# Tuning a nanobody against a bacterial cupin domain

A tryptophan on one of the target's strands lies against a loop of the nanobody, offering both its ring and its backbone as points of contact. The target is a bacterial (S)-ureidoglycine aminohydrolase cupin domain-containing protein.

Target sequence: MSNIVIKQLSDVEIDNMGILNWPIWTCEVSEFPWKYDVEESCLILEGEVSVAAGSDTVQIKAGEFVIFPKGLACVWKVTKPIRKHYQFGG

Starting nanobody: QLQLVESGGGLVQAGGSLRLSCTASGSGYDMGWFRQGPGKEREFVASITGSGSSTYYVDSVKGRFTISRDNAKNTLYLQMNSLKSEDTAVYYCAAWKPTYSDPRIHWGKGTRVTVSS

Modelled complex:
Amino acid sequence: MSNIVIKQLSDVEIDNMGILNWPIWTCEVSEFPWKYDVEESCLILEGEVSVAAGSDTVQIKAGEFVIFPKGLACVWKVTKPIRKHYQFGG
Amino acid sequence: QLQLVESGGGLVQAGGSLRLSCTASGSGYDMGWFRQGPGKEREFVASITGSGSSTYYVDSVKGRFTISRDNAKNTLYLQMNSLKSEDTAVYYCAAWKPTYSDPRIHWGKGTRVTVSS
Repeated sequence: MSNIVIKQLSDVEIDNMGILNWPIWTCEVSEFPWKYDVEESCLILEGEVSVAAGSDTVQIKAGEFVIFPKGLACVWKVTKPIRKHYQFGG
Repeated sequence: QLQLVESGGGLVQAGGSLRLSCTASGSGYDMGWFRQGPGKEREFVASITGSGSSTYYVDSVKGRFTISRDNAKNTLYLQMNSLKSEDTAVYYCAAWKPTYSDPRIHWGKGTRVTVSS
């Protein structure tokens, strides 16, 4: 069961949440397993990735705000290089 | 295998201070502290970029805790001031790459902090 949350946030919401001050993570085209030991919130600035979790596959692209739940075990398949802001714990 | 070894935990009275340390066996990692209180899930406390240029804190510790690092010693610190009973937890050092080259968070074994009233 995948509980990945995808939202479209307005510029005002992004500013109010301070997201642009969050740290940056980057990733080239690749495929790798990933386990979320803690919840992670992300704003995708660039790129595209498919995230496979169990029988579900979620497509994620630039512009989206994404919440990965604690305990999620998945495979990331990055198809266009990712740049994202991220924060642990929501 | 990256190894993380924490120290500095102990028993302290409310209002007191402790300094936690974590020595890493490698370099080039963003690092942080997480904690797990009794009956609670592990939560983020603070993090610092590999260079030390930027720091991040959960709201409940802002103004009381200071994260820092000494890259010459591969050592991460957490200065904890004005401690409250709610800060009682096992504190875990964590390290991860700011880009994909090591696809996991590395965890230490933890150091216990107990704040008595």

All structures and binding outcomes here are computed predictions, and none comes from an experiment. Residues are numbered sequentially along each chain, not by an antibody scheme.

That tryptophan is target W25. Binder residues 96 to 107 run past it and along target F32, W34, Y86 and F88. Each variant mutates the binder and is compared with the current lead, initially the starting nanobody.

1. Binder Y100 rests on target W25, C27, S30 and F32 and shares a backbone hydrogen bond with T26, while binder R104 grazes target W34. Does Y100W+R104Q do anything to binding? Result: Yes, predicted binding is much stronger, and this variant becomes the current lead. W100 loses the T26 bond but extends its packing to target E28, and Q104 still only grazes W34. Reaching E28 may help, though the two mutations cannot be credited separately.

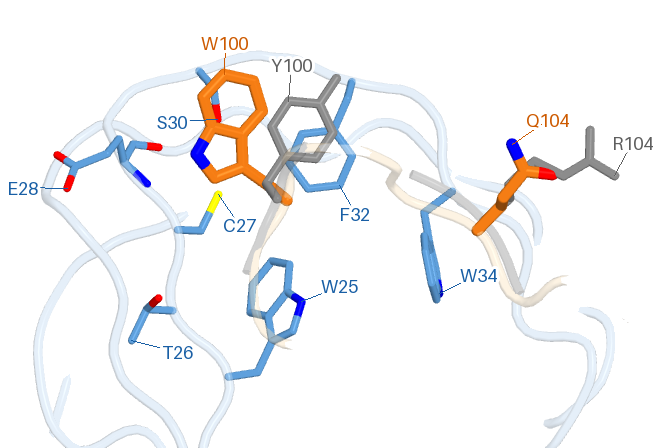
Y100W+R104Q is shown near target W25, E28, F32 and W34, with old side chains gray, new ones orange and target residues blue. The close-ups each come from a single predicted structure, whose polar contacts are dashed; some don't hold up in repeat predictions, and the text doesn't count them.

2. Binder Y56 lies against target W22 and P23, and W100 covers the patch around target W25. Would Y56L+W100F outcompete the current lead? Result: No, it is predicted to lose by a wide margin. L56 trades target P23 for Q87, F100 keeps the tryptophan's partners, and binder W96 adds packing against target Y86. Either smaller side chain may fit less closely.

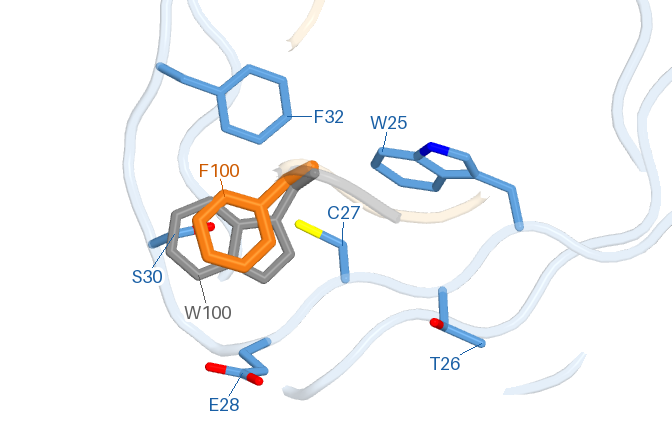
W100F is shown among target W25, C27, E28 and F32.

3. Binder P98 makes a backbone hydrogen bond with target T26, and Y56 meets target W22 and P23. Would Y56W+P98V be worth keeping? Result: No, predicted binding declines. The old contacts survive, W56 bonds to the backbone of target N21, and V98 touches target Y86. These additions do not explain the decline.

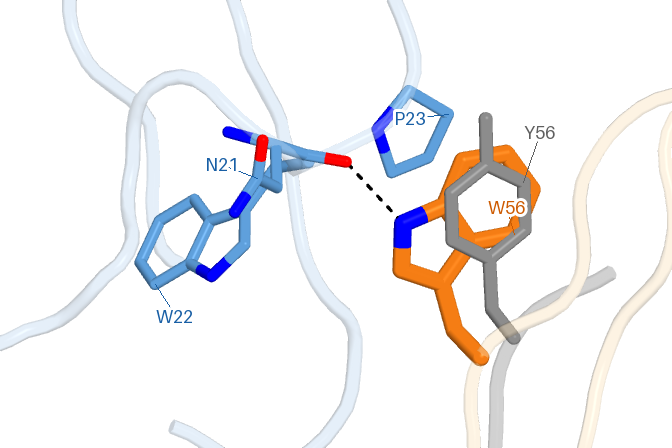
Y56W is shown beside target N21, W22 and P23.

4. Binder D30 only brushes target Y86, whereas I105 sits against target F88. What is the effect of D30W+I105N on recognition? Result: Predicted recognition suffers greatly. The complex cannot be modelled reliably, so its contacts are unknown. A polar asparagine may suit F88 poorly, or the added tryptophan may crowd the interface.

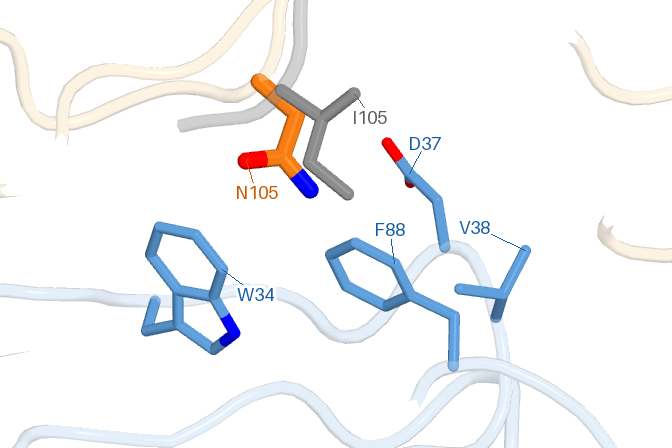
I105N is laid onto the current lead's pose near target W34, V38 and F88.

5. Binder W100 spans target W25, C27, E28, S30 and F32. True or false: W100M would boost affinity? Result: False; predicted affinity goes down. Methionine keeps W25, C27 and F32 but no longer reaches E28 or S30, suggesting that this edge of the patch is worth holding.

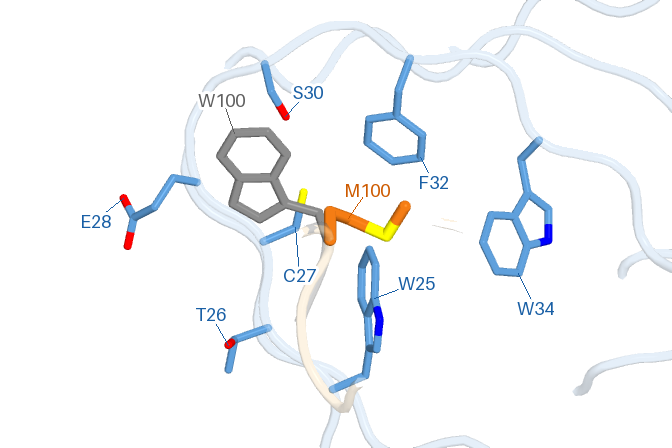
W100M is shown with target W25, C27, E28, S30 and F32.

6. In the current lead, binder K97 makes only glancing contact with target W25. How does K97E alter recognition? Result: Predicted recognition worsens. E97 makes a backbone hydrogen bond to W25, so the contacts offer no explanation. Reversing the charge might affect the binder's own loop.

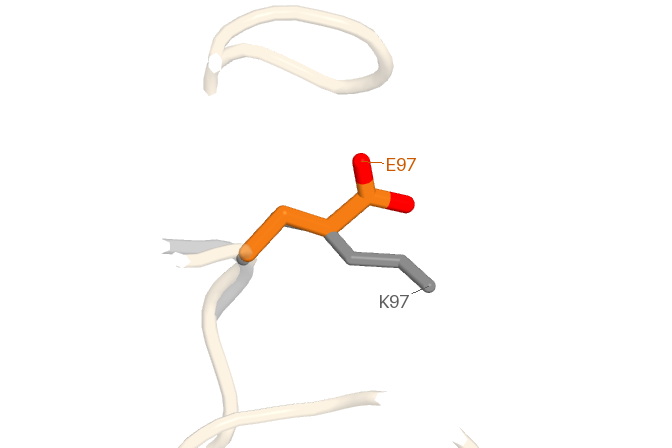
K97E is shown with no target residue near enough to draw.

7. Binder W96 hydrogen-bonds to target Y86 and leans on F88. Does W96V make any difference to binding? Result: Yes, it greatly weakens predicted binding. Valine touches both rings but cannot make the side-chain hydrogen bond. Losing that bond and the large indole ring probably outweighs the bonds gained from binder Y56 to target N21 and from binder K97 to target W25.

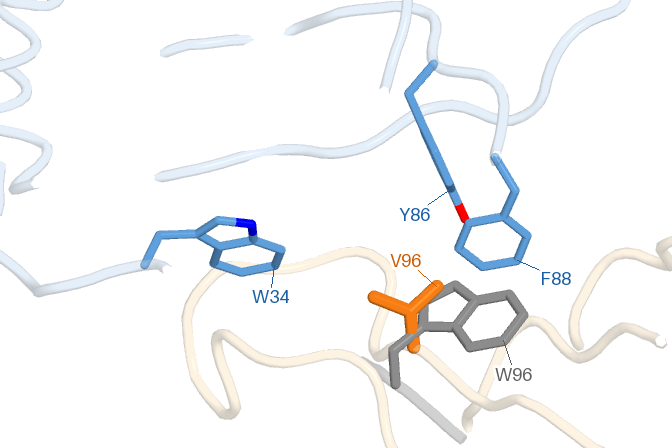
W96V is shown beside target W34, Y86 and F88.

8. Binder P98 and T99 make backbone hydrogen bonds to target T26 and W25, respectively. Would P98L+T99Y beat the current lead to the target? Result: No, it is expected to lose heavily. L98 settles against target W25 and W34, but both bonds disappear, Y99 finds no lasting partner, and binder W100 leaves target C27. The loop seems to shift along the strand.

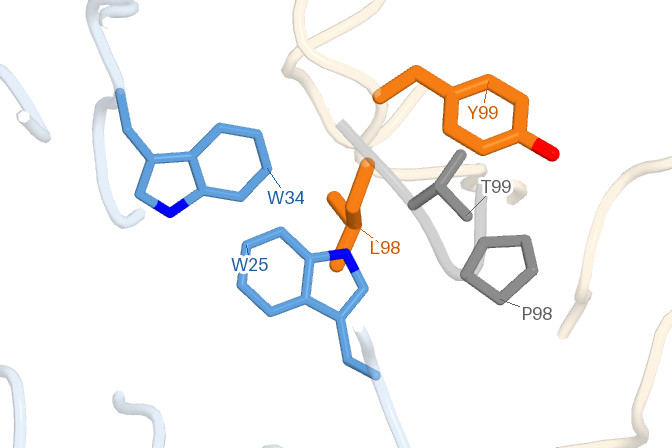
P98L+T99Y is shown near target W25 and W34, with the old binder laid onto the new pose.

9. Binder P98 pairs with the backbone of target T26, while Q104 hardly meets target W34. If P98G+Q104H were adopted, would it be worth keeping? Result: No, predicted binding falls sharply. No dependable bound arrangement emerges. Replacing rigid proline with flexible glycine may loosen the loop, though the histidine could also contribute.

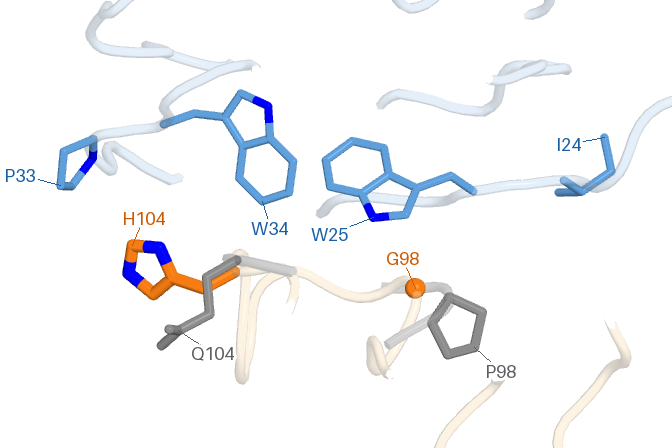
P98G+Q104H is laid onto the current lead's pose near target I24, W25, P33 and W34.

10. Binder P103 nestles against target F32 and W34, and I105 against target F88. What would P103L+I105F mean for recognition? Result: Modelled recognition suffers. F105 keeps F88, but L103 loses W34 and binder W100 loses F32. New hydrogen bonds from binder T99 to target T26 apparently fail to make up for the disturbed packing.

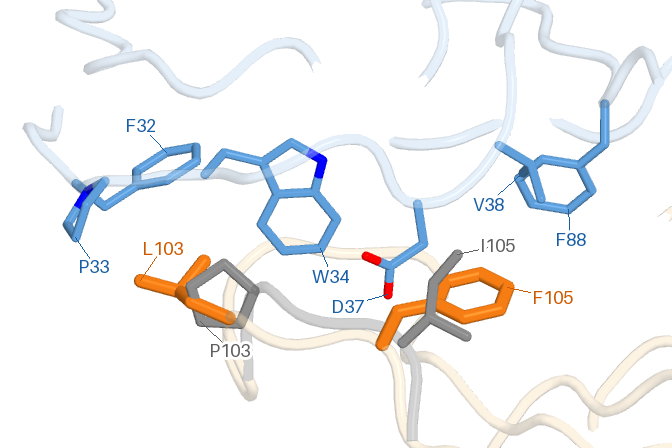
P103L+I105F is shown with target F32, W34 and F88.

11. Binder T99 has a backbone bond to target W25, and I105 contacts target F88. True or false: T99S+I105Y would raise affinity? Result: False; computed affinity drops steeply. S99 keeps its bond, and binder K97 gains one to W25. Y105 touches target W34, Y36, D37 and F88 and hydrogen-bonds to E40. The richer contacts leave the loss unexplained.

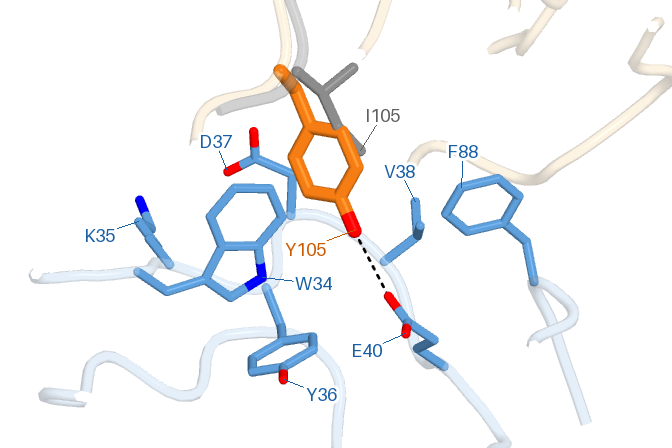
I105Y is shown among target W34, Y36, D37, E40 and F88.

12. Binder Y56 covers target W22 and P23, and P98 bonds to target T26. How does Y56F+P98L change recognition? Result: Predicted recognition becomes much worse. F56 retains only P23. L98 again exchanges T26 for target W25 and W34, while binder T99 loses its W25 bond and W100 loses target C27. The recurring pattern suggests that leucine displaces the loop, although it is never tested alone.

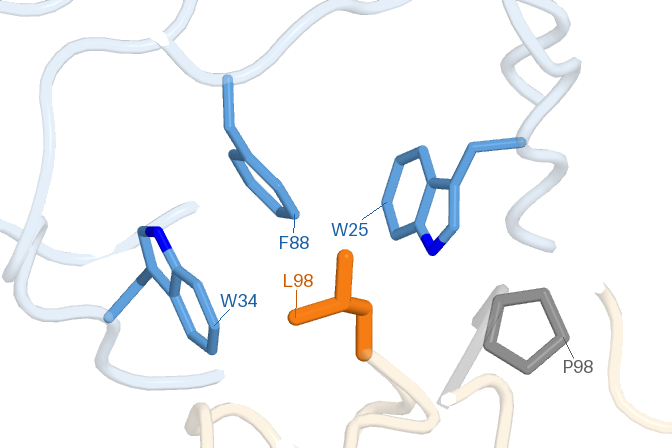
P98L is shown near target W25, W34 and F88, with the old binder laid onto the new pose.

13. Binder T99 holds target W25 by a backbone bond, and Y56 rests on target W22 and P23. Does Y56F+T99I affect binding at all? Result: Yes, predicted binding is far weaker. F56 keeps both partners, but I99 merely skims target W25 and T26. The lost bond is a plausible cause, though the missing tyrosine hydroxyl may matter too.

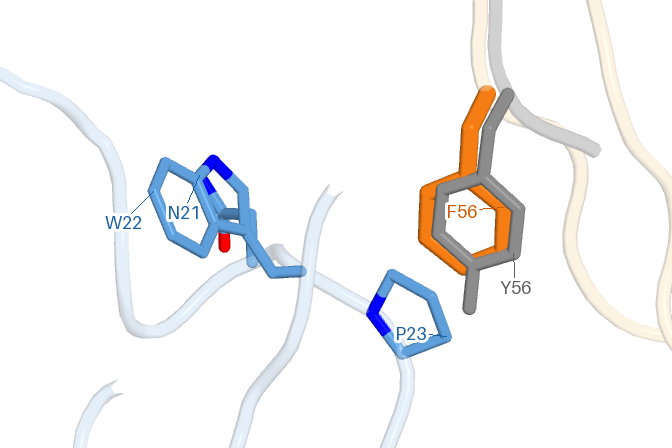
Y56F is shown beside target N21, W22 and P23.

14. Binder W96 engages target Y86 and F88, and T99 bonds to target W25. Would W96M+T99N outcompete the current lead? Result: No, it is predicted to fall far behind. M96 touches both rings without a hydrogen bond, and N99 scarcely reaches target W25 and T26. The lost bonds probably cost more than binder Y56 gains by engaging target N21.

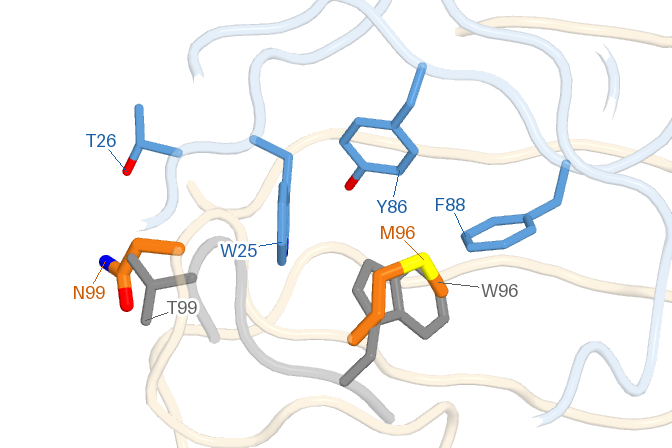
W96M+T99N is shown with target W25, T26, Y86 and F88.

15. Binder W100 lies across target W25, C27, E28, S30 and F32. Would W100E be worth adopting? Result: Yes, predicted binding improves greatly, and this variant, still carrying Q104, becomes the current lead. E100 packs against W25, C27 and F32 and hydrogen-bonds to the backbone of E28. Glutamate's carbon stem seems to supply enough packing, while its carboxylate adds a polar anchor that methionine cannot offer.

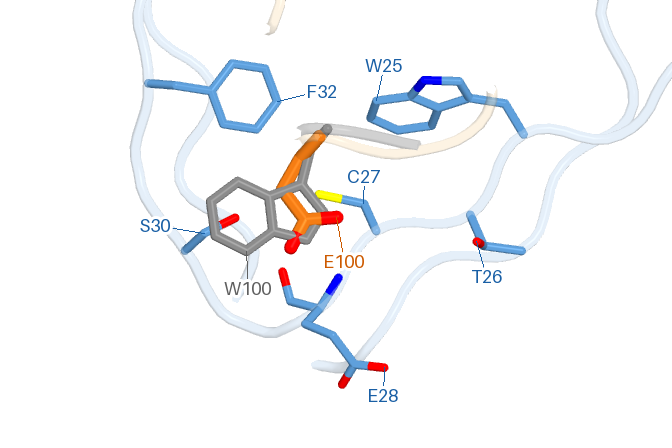
W100E is shown among target W25, C27, E28 and F32.

16. Binder P103 touches target F32 and W34, and I105 now meets target W34 as well as F88. What effect does P103S+I105M have on recognition? Result: Predicted recognition suffers badly. M105 keeps its partners, but S103 moves to target P33 and the backbone of K35. Binder S101 and Q104 gain target F32 and D37, respectively, while T99 loses its W25 bond and E100 leaves target W25 and C27. The proline may help hold the loop in place.

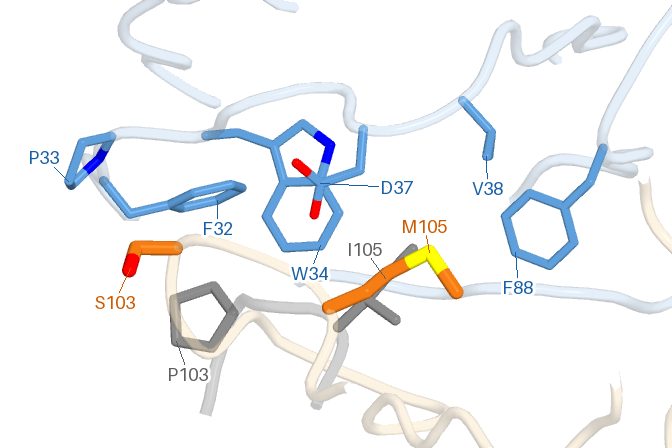
P103S+I105M is shown beside target F32, P33, W34 and F88.

17. Binder P98 still pairs with the backbone of target T26. True or false: P98V alone would boost affinity? Result: False; predicted affinity plunges. V98 bonds instead to target W25 and packs against W25, F32 and W34. Binder T99 loses its W25 bond, and E100 slides from target W25 and C27 to S30 and E31. This single mutation supports a role for proline in shaping the loop.

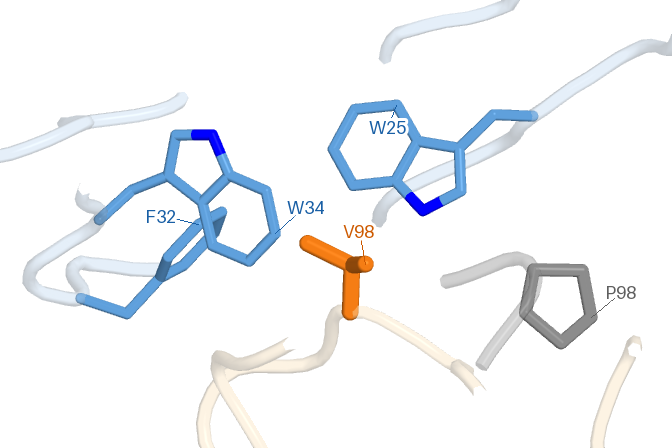
P98V is shown near target W25, F32 and W34, with the old binder laid onto the new pose.

18. Binder Q104 only brushes target W34. How does Q104V alter recognition? Result: Modelled recognition worsens greatly. Valine's contact is equally faint, but binder E100 loses its bond to target E28. The effect is probably indirect, with the branched side chain changing the loop's preferred shape.

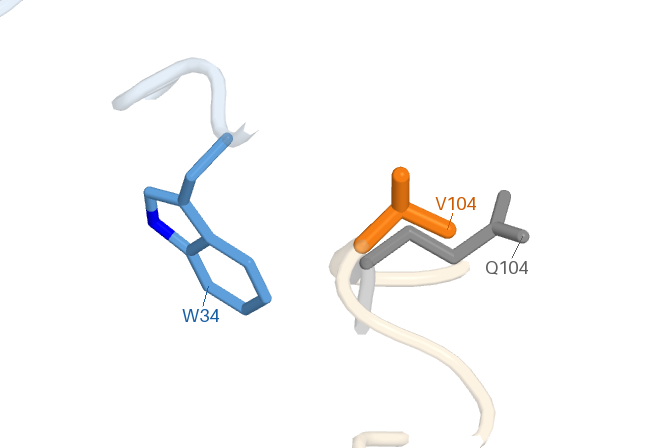
Q104V is shown beside target W34.

19. Binder E100 touches target W25, C27 and F32 and bonds to E28, while I105 meets target W34 and F88. Does E100Y+I105F do anything to binding? Result: Yes, predicted binding weakens severely. Y100 touches target C27, S30 and F32 but gives up W25 and the E28 bond, and F105 keeps only F88. Either loss could contribute.

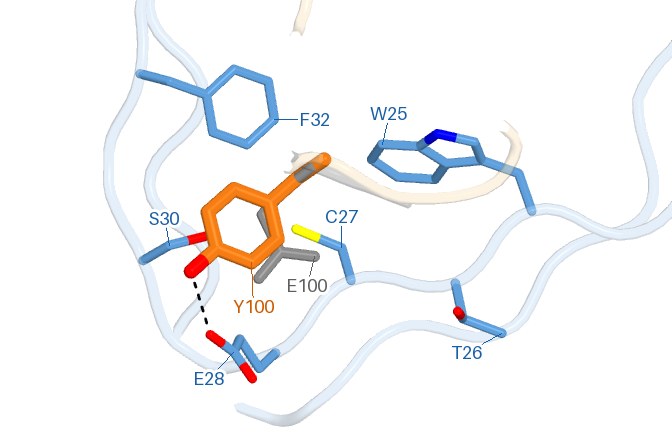
E100Y is shown among target W25, C27, E28, S30 and F32.

The best design overall is variant 15, which carries Y100E+R104Q relative to the start. It is predicted to bind far better than the starting nanobody, and its interface is modelled with confidence.

Final sequence: QLQLVESGGGLVQAGGSLRLSCTASGSGYDMGWFRQGPGKEREFVASITGSGSSTYYVDSVKGRFTISRDNAKNTLYLQMNSLKSEDTAVYYCAAWKPTESDPQIHWGKGTRVTVSS

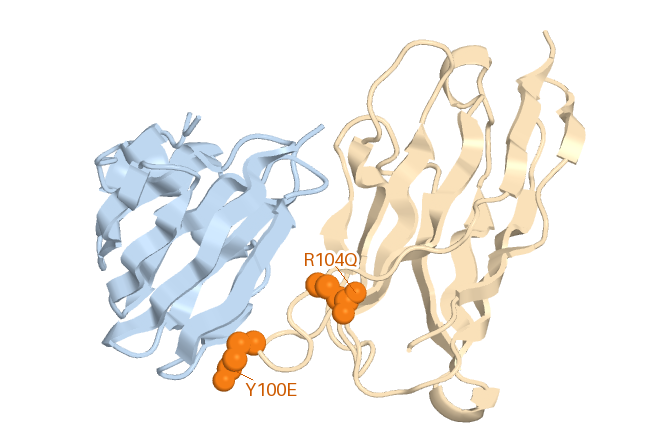
The final complex is shown with the target pale blue, the binder pale orange and the Y100E+R104Q side chains as orange spheres.

What does this target want from a binder? The predictions favor a loop whose residues 97 to 99 make backbone hydrogen bonds with target W25 and T26, with proline at 98. At binder position 100 they favor a side chain that both packs near target W25 and reaches E28, and glutamate does best among those tried. They also favor tryptophan at 96, bonding to target Y86 and resting on F88.

Compact, nonpolar binder P103 and I105 appear to suit target F32, W34 and F88, as binder Y56 suits target W22 and P23, although these positions and T99 are changed only in paired mutations. The interface also includes untested contacts: binder F34 and F44 on target F88, binder W107 on target D37 and V38, and a salt bridge from binder E41 to target K70.

The predictions argue against replacing the loop's prolines, shrinking W96, reversing the charge of K97 or putting valine at 104. Even a residue that hardly touches the target can matter, and extra contacts bring no predicted gain when the loop slips from target T26 and C27.